# Nanobody substitutions against a YHS domain-containing protein from Alphaproteobacteria

Target: MNKATLAAAMLIGFASMGTAVPAVAAPVWAGLLGTEAAVGGYDSVSYFTGKPVVGDDRFTAQYKGASFKFANAANLAAFKADPDRYAPQYGGHCAWAAANNYRFAGDPKVWKIVDGKLYLNYNRDVQVKWERDIPGLVKKGDINWTTLGR

Starting nanobody, numbered sequentially along the chain: QVQLVESGGGLVQAGGSLRLSCAASGNISSFKEYGWYRQTPGSQRELVATIFYYGSSNAGNTNYVDSVKGRFTISGDNAKNTVYLQMSSLKPEDTAVYYCNLDQFFLRDRTSKSYWGQGTQVTVSS

Folding the sequences together gives this model.
Amino acid sequence: MNKATLAAAMLIGFASMGTAVPAVAAPVWAGLLGTEAAVGGYDSVSYFTGKPVVGDDRFTAQYKGASFKFANAANLAAFKADPDRYAPQYGGHCAWAAANNYRFAGDPKVWKIVDGKLYLNYNRDVQVKWERDIPGLVKKGDINWTTLGR
Amino acid sequence: QVQLVESGGGLVQAGGSLRLSCAASGNISSFKEYGWYRQTPGSQRELVATIFYYGSSNAGNTNYVDSVKGRFTISGDNAKNTVYLQMSSLKPEDTAVYYCNLDQFFLRDRTSKSYWGQGTQVTVSS
Repeated sequence: MNKATLAAAMLIGFASMGTAVPAVAAPVWAGLLGTEAAVGGYDSVSYFTGKPVVGDDRFTAQYKGASFKFANAANLAAFKADPDRYAPQYGGHCAWAAANNYRFAGDPKVWKIVDGKLYLNYNRDVQVKWERDIPGLVKKGDINWTTLGR
Repeated sequence: QVQLVESGGGLVQAGGSLRLSCAASGNISSFKEYGWYRQTPGSQRELVATIFYYGSSNAGNTNYVDSVKGRFTISGDNAKNTVYLQMSSLKPEDTAVYYCNLDQFFLRDRTSKSYWGQGTQVTVSS
């Protein structure tokens, strides 16, 4: 019973009156109900310049069922040309959690670029845990994400 | 308020075994990681093994440092908030004070909090 989708059932407490709405596992974290912008509304391209910034509602793209926002037209164009390059790994879920075969949100302000890929973590303390063995935990996370990410 | 109490340390001959226990009491989160660390005088605490739990499942996700793989096993009873370190094939270099650690995660505000026990001495004689 300990599959990666168990977290989806935990959202029953947010169900609207009169219906139970099971949480659907989503490849990109977009809030508890799946209605928020990806990456907490941060421009995912801007991470690759080292200065992540909040995106603008005028510059958006859909990717893997979520809305991504960008600070300007140039970043939007860059993302559209190669969304896999600029989207965060694990859909913006915590990289340490993915390595432990579990899904919870990454913090858009707690991030690292490793080998040209964007990773988020739950908080700074978890980032430190992840940084103890990035190669090993990325290997585990990549393996686990083949099922968690469905 | 959380308290951690280790037990099971002692003196053992090289090649022997010991089992450490750590009992956690207080307000324990459903999302947490227990760890065993060890420290010799003049050195920083070194991670040995961890076990991560989410929810009420007793199945934990374990991780080990390379120097103890195949010799040490971390396990736990999540319902009793207790974790164990079974140490086998002990070597003199395993001599250290062993500390239990608990990191708790609070998902609503993305905070975490770390707790430590007082430590238990393990001495492996040649």

All structures here are computed, and the effects on binding are judged from these models, not measured.

## Round 1: E33N/A59L/S112R

E33N/A59L/S112R is expected to reduce affinity sharply. In the starting design, CDR1's E33 lies against target W96 and forms a salt bridge with K129, CDR3's S112 hydrogen-bonds to target N123 and D125, and CDR2's A59 has no consistent partner. The variant cannot be docked reliably. Losing the salt bridge is a plausible cause, but the three effects are inseparable.

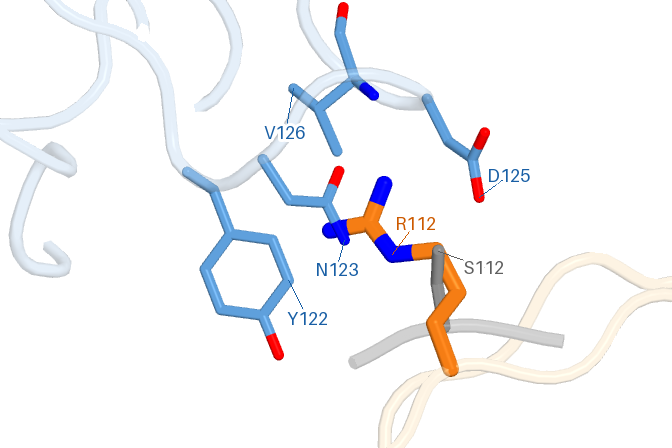
S112R, overlaid on the parent's pose near target N123 and D125, with the old side chain gray, the new one orange and target residues blue. The close-ups each come from a single predicted structure, whose polar contacts are dashed; the text goes by what most predictions agree on, which may be fewer bonds.

## Round 2: Y54L/F105Y/S112D

Y54L/F105Y/S112D underperforms badly in silico, leaving its placement uncertain. The parent's Y54, in CDR2, rests on target Y102, while CDR3's F105 sits among target W96, Y122, V126 and K129. A hydroxyl may suit that largely nonpolar site poorly, and D112 would put an acid beside target D125.

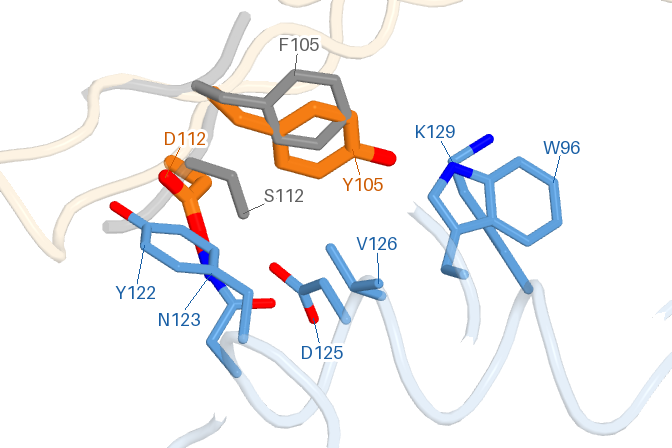
F105Y and S112D with target W96, Y122, D125 and K129.

## Round 3: F31W/D103L/F106L

Predicted affinity is far lower with F31W/D103L/F106L. In the parent, CDR1's F31 touches target Y102, while in CDR3, D103 pairs with target K129 and the F106 backbone bonds to target Y122. Leucine cannot replace the aspartate's charge, though without a dependable model that is only one possible explanation.

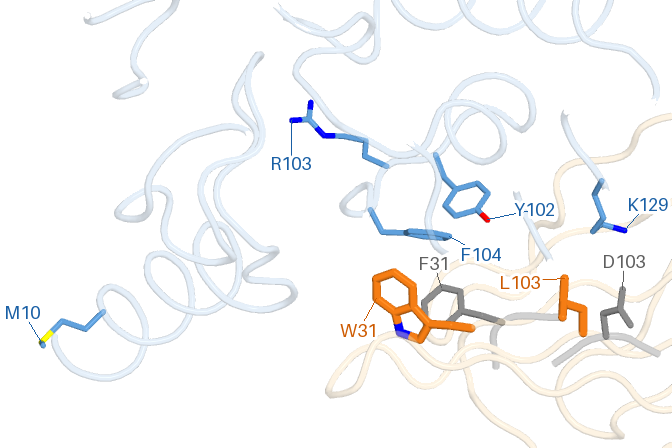
F31W and D103L with target Y102, F104 and K129.

## Round 4: S57L

S57L is predicted to be harmful. Neither serine nor leucine at this CDR2 position engages the target consistently, so the contacts do not explain the loss.

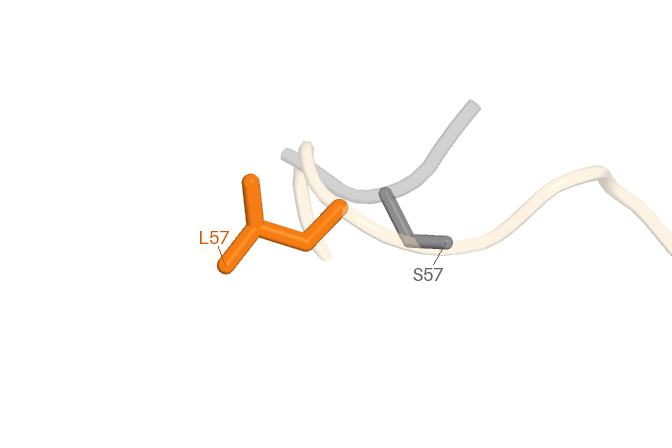
S57L, with the parent overlaid on the new pose and no target residue near enough to draw.

## Round 5: F105V

F105V alone is expected to reduce affinity greatly, and no convincing complex emerges. The parent's phenyl ring spans target W96, Y122, V126 and K129. Valine is hydrophobic too, but probably too short to bridge them. The starting design remains the parent.

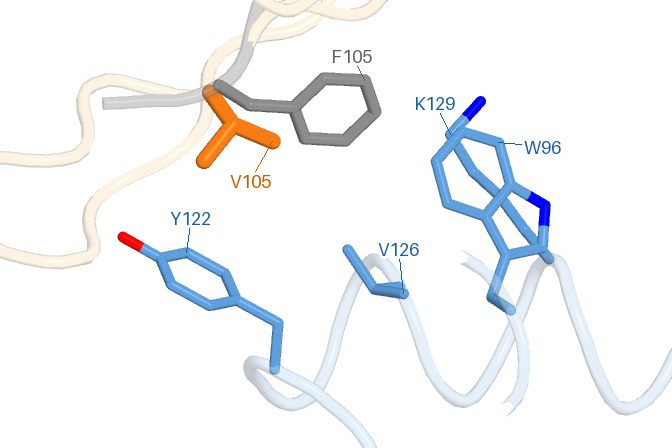
F105V among target W96, Y122, V126 and K129.

## Round 6: F31Y/T111S/S112T

F31Y/T111S/S112T outperforms the parent in silico and replaces it. Y31 keeps the ring contact with target Y102. In CDR3, S111 only grazes the target where T111 made a backbone hydrogen bond to Y122, and T112 bonds to target D125 but no longer N123. Meanwhile, binder F52 and F105 both reach target F104. This extra aromatic packing may account for the gain, though no single substitution can be credited.

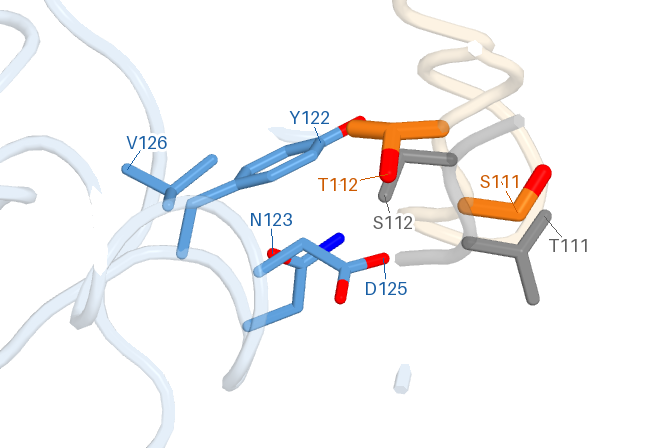
T111S and S112T beside target Y122, N123 and D125.

## Round 7: Y31F/L107K/T112Y

Y31F/L107K/T112Y is predicted to be very harmful, and its binding mode is unresolved. The parent's L107, in CDR3, lies against target F104 and Y122, an unpromising place for a charge. Tyrosine may also be too large to reproduce the bond from T112 to target D125.

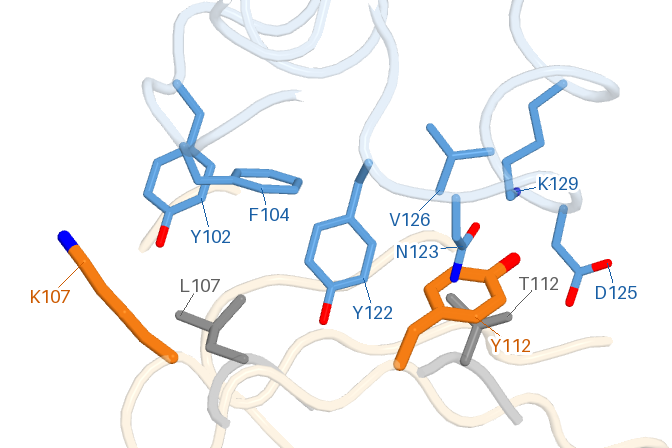
L107K and T112Y with target F104, Y122 and D125.

## Round 8: Y54F/L107A/S111P

With Y54F/L107A/S111P, predicted affinity falls steeply. The binder loses a hydroxyl near target Y102, shortens the side chain facing target F104 and Y122, and constrains the backbone at lightly engaged position 111. No trustworthy model shows which matters.

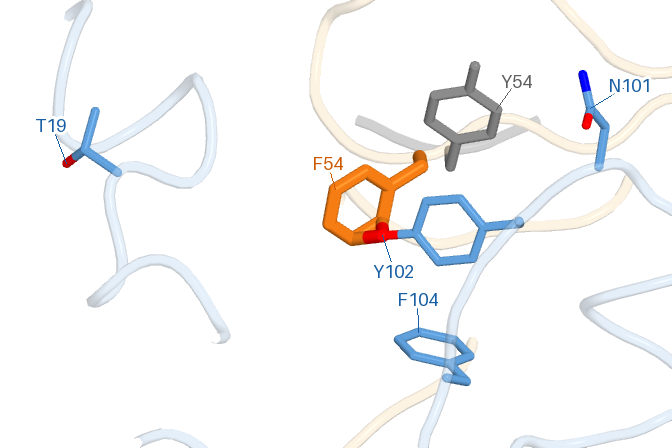
Y54F near target N101, Y102 and F104.

## Round 9: L107W

L107W underperforms in silico. Tryptophan still contacts target Y122 and adds a backbone hydrogen bond to it, but loses leucine's contact with F104. Binder R110 also trades its salt bridge with target D107 for a bond to the A105 backbone. The bulky indole appears to unsettle the loop.

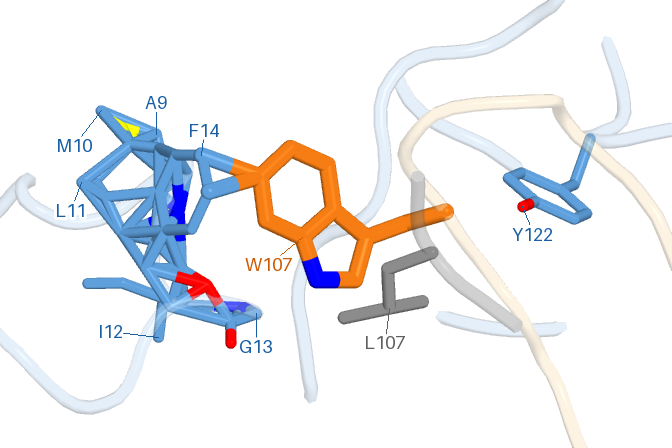
L107W with target Y122 and the segment from A9 to F14.

## Round 10: S30R/Y31F/D103E

S30R/Y31F/D103E is expected to reduce affinity. CDR1 position 30 stays unengaged, and F31 leaves target Y102, merely brushing F104. E103 keeps the salt bridge to target K129, but its longer side chain brings negative charge near target D125. Binder F105 also loses target K129. Repulsion and the lost ring contact may outweigh gains such as binder Y54 reaching target F104.

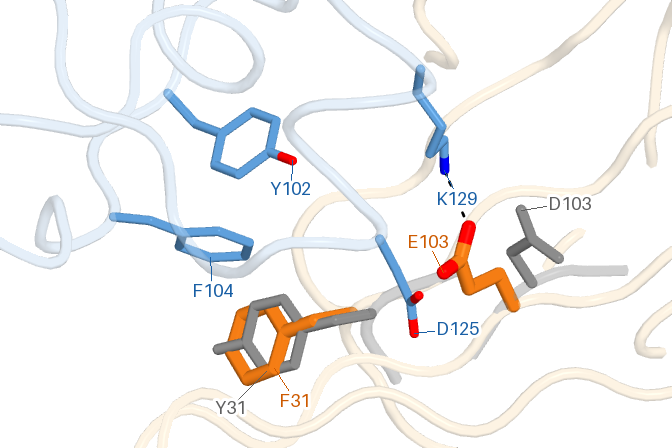
D103E and Y31F with target Y102, F104, D125 and K129.

## Round 11: E33A

Predicted affinity is much lower for E33A, which has no well-defined docking position. Alanine can neither pair with target K129 nor offer much surface to W96. This single substitution suggests that the loss of E33 could have been enough to explain round 1.

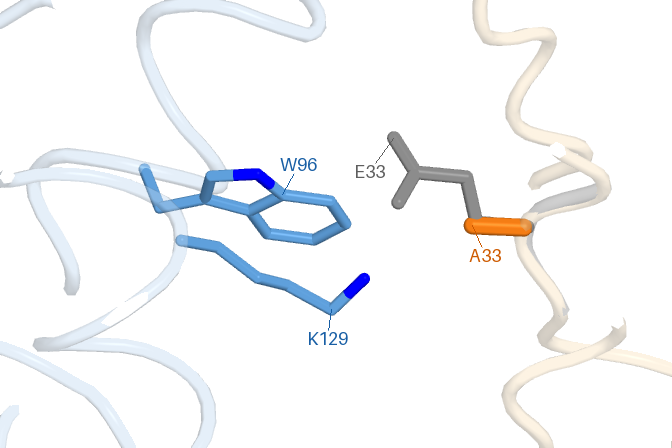
E33A, overlaid on the parent's pose beside target W96 and K129.

## Round 12: R108K

R108K is predicted to be harmless, with no clear benefit, and is not kept. It preserves the charge at a CDR3 position where neither residue has a lasting target contact.

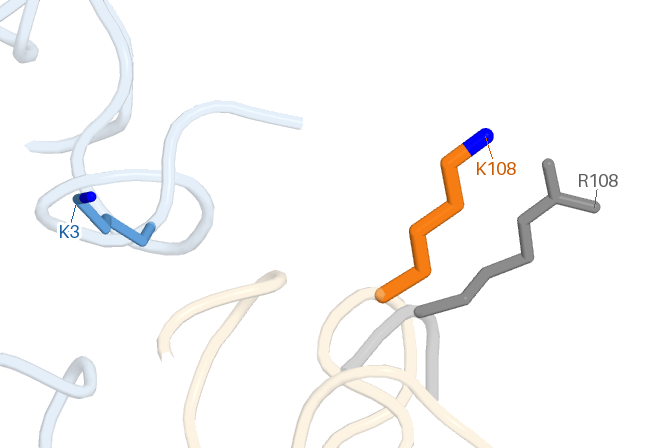
R108K with target K3.

## Round 13: L107P

L107P is expected to enhance affinity and is carried forward. Proline keeps the contact with target F104 while giving up Y122. Binder F105 and the S111 backbone now engage that tyrosine, and binder Y31 reaches target F104. Proline may hold CDR3 in a shape that seats its neighbors better.

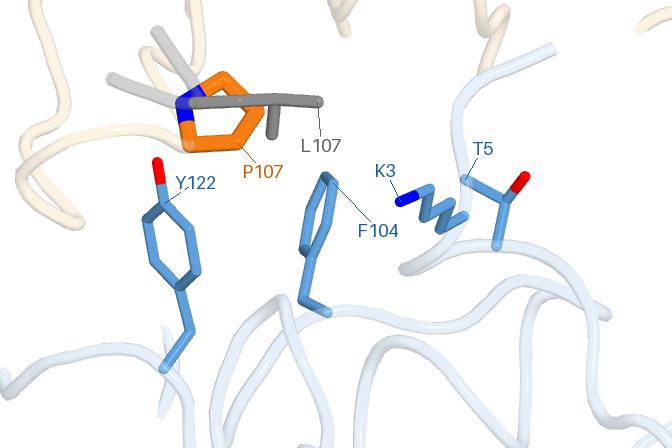
L107P with target F104 and Y122.

## Round 14: T112G

T112G underperforms markedly in silico. In the current parent, T112 hydrogen-bonds to target N123, which glycine hardly reaches. Farther away, binder Y31 loses both packing and a hydrogen bond with target Y102, and binder F52 loses target N100. New contacts from binder Y54 and N61 apparently do not compensate. The threonine may help position the wider interface.

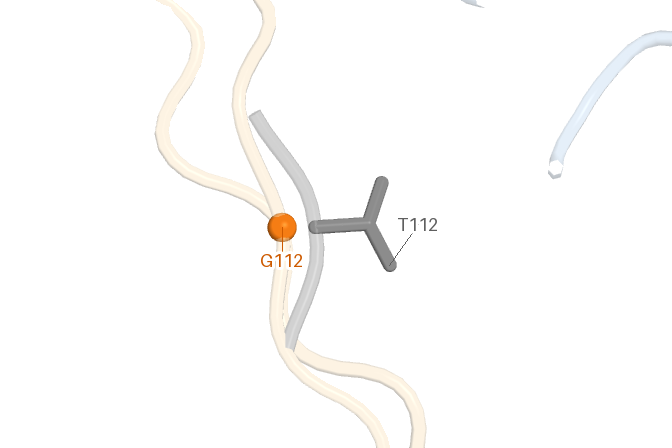
T112G, with the parent overlaid on the new pose and no target residue within drawing range.

## Round 15: F106R

Predicted affinity is lower with F106R. The backbone hydrogen bond to target Y122 survives, so the contacts offer no explanation. The phenyl ring might instead support the loop itself.

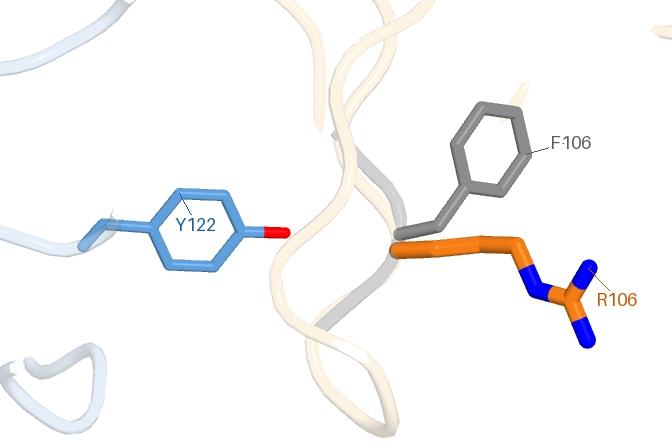
F106R beside target Y122.

## Round 16: F106T/R110L/T112Y

F106T/R110L/T112Y is predicted to be strongly harmful. The binder shifts, and T106 loses the backbone bond to target Y122. L110 meets target W29, L32, F104 and A105 but cannot keep arginine's salt bridge to D107. Y112 exchanges the bond to target N123 for packing along Y122, D125, V126 and K129. Binder Y31 and F52 also lose target F104. The new nonpolar contacts seem a poor trade for the parent's arrangement.

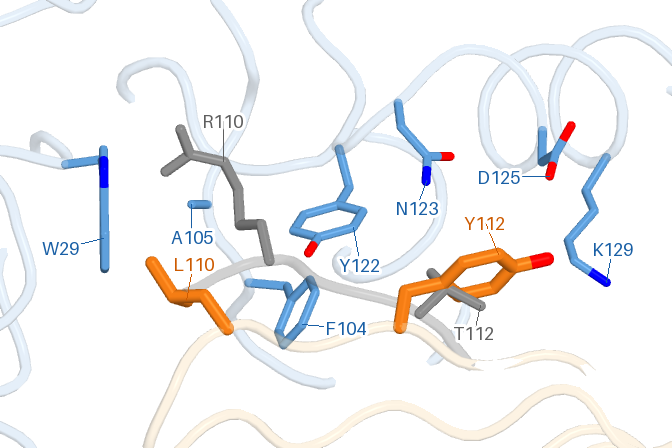
R110L and T112Y with target W29, F104, Y122 and D125, the parent overlaid on the new pose.

## Round 17: Y54A

Y54A is predicted to be helpful and becomes the parent. Alanine still touches target Y102, so the large ring seems unnecessary. A methyl group may let CDR2 settle more comfortably, but the contacts do not explain the gain, as the only other change is that binder F105 loses target K129.

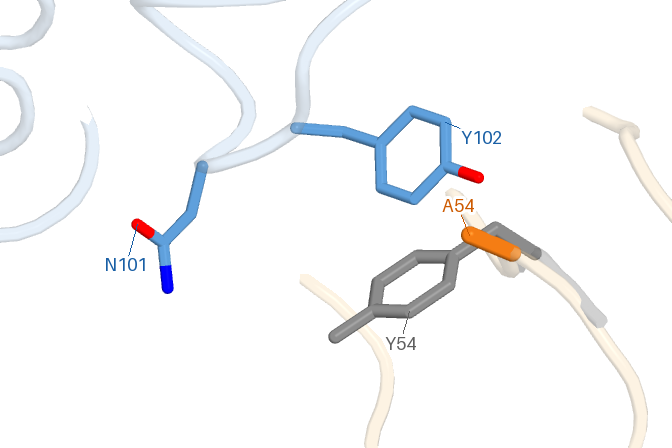
Y54A beside target N101 and Y102.

## Round 18: Y31R/F106D/R110Y

Y31R/F106D/R110Y is expected to reduce affinity substantially. R31 retains target Y102 but loses F104, while D106 keeps the backbone bond to target Y122. Y110 lies against target A105 and Y122, without arginine's salt bridge to D107 or bond to the Y122 backbone. Binder T112 also loses its current contacts with target Y122 and D125. The weakened polar network is a likely contributor.

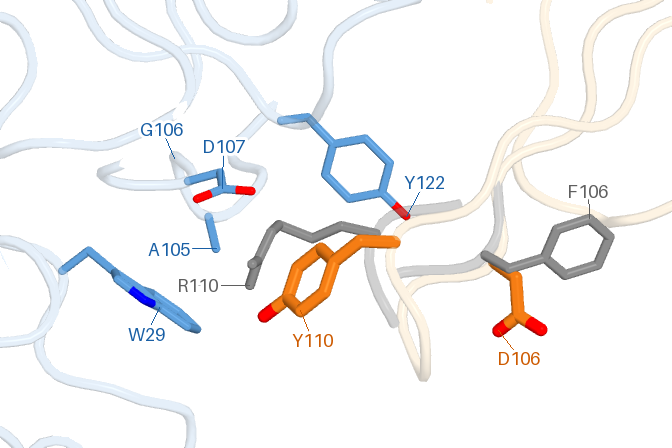
R110Y and F106D with target A105, D107 and Y122.

## What the predictions favor

The best design comes from round 17. It carries F31Y/Y54A/L107P/T111S/S112T and has a confidently modelled interface, with far higher predicted affinity than the start.

Final nanobody: QVQLVESGGGLVQAGGSLRLSCAASGNISSYKEYGWYRQTPGSQRELVATIFYAGSSNAGNTNYVDSVKGRFTISGDNAKNTVYLQMSSLKPEDTAVYYCNLDQFFPRDRSTKSYWGQGTQVTVSS

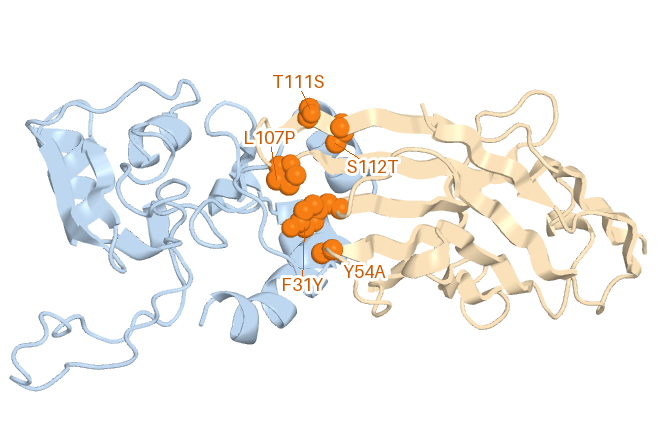
The final complex, with the target pale blue, the binder pale orange and side chains that differ from the start as orange spheres.

The predictions favor aromatic side chains against the target's exposed rings: binder Y31 on Y102 and F104, F52 across W96, N100, Y102 and F104, and F105 among W96, F104, Y122 and V126. Small residues suit the neighboring positions, with alanine at 54 and proline at 107.

Charge pairs accompany this packing. Binder E33 and D103 meet target K129, and binder R110 meets target D107, although only E33 was tested alone. Position 112 favors a small hydroxyl-bearing residue near target N123 and D125, while the backbones of binder 106 and 111 bond to target Y122. Framework Y37, N61 and N63, never varied, add contacts with target R132, N100 and K140.

The models argue against shortening E33 or F105, and against glycine at 112, tryptophan at 107, arginine at 106 and leucine at 57. Less certainly, they discourage removing the charge at 110 or bringing another acid close to target D125.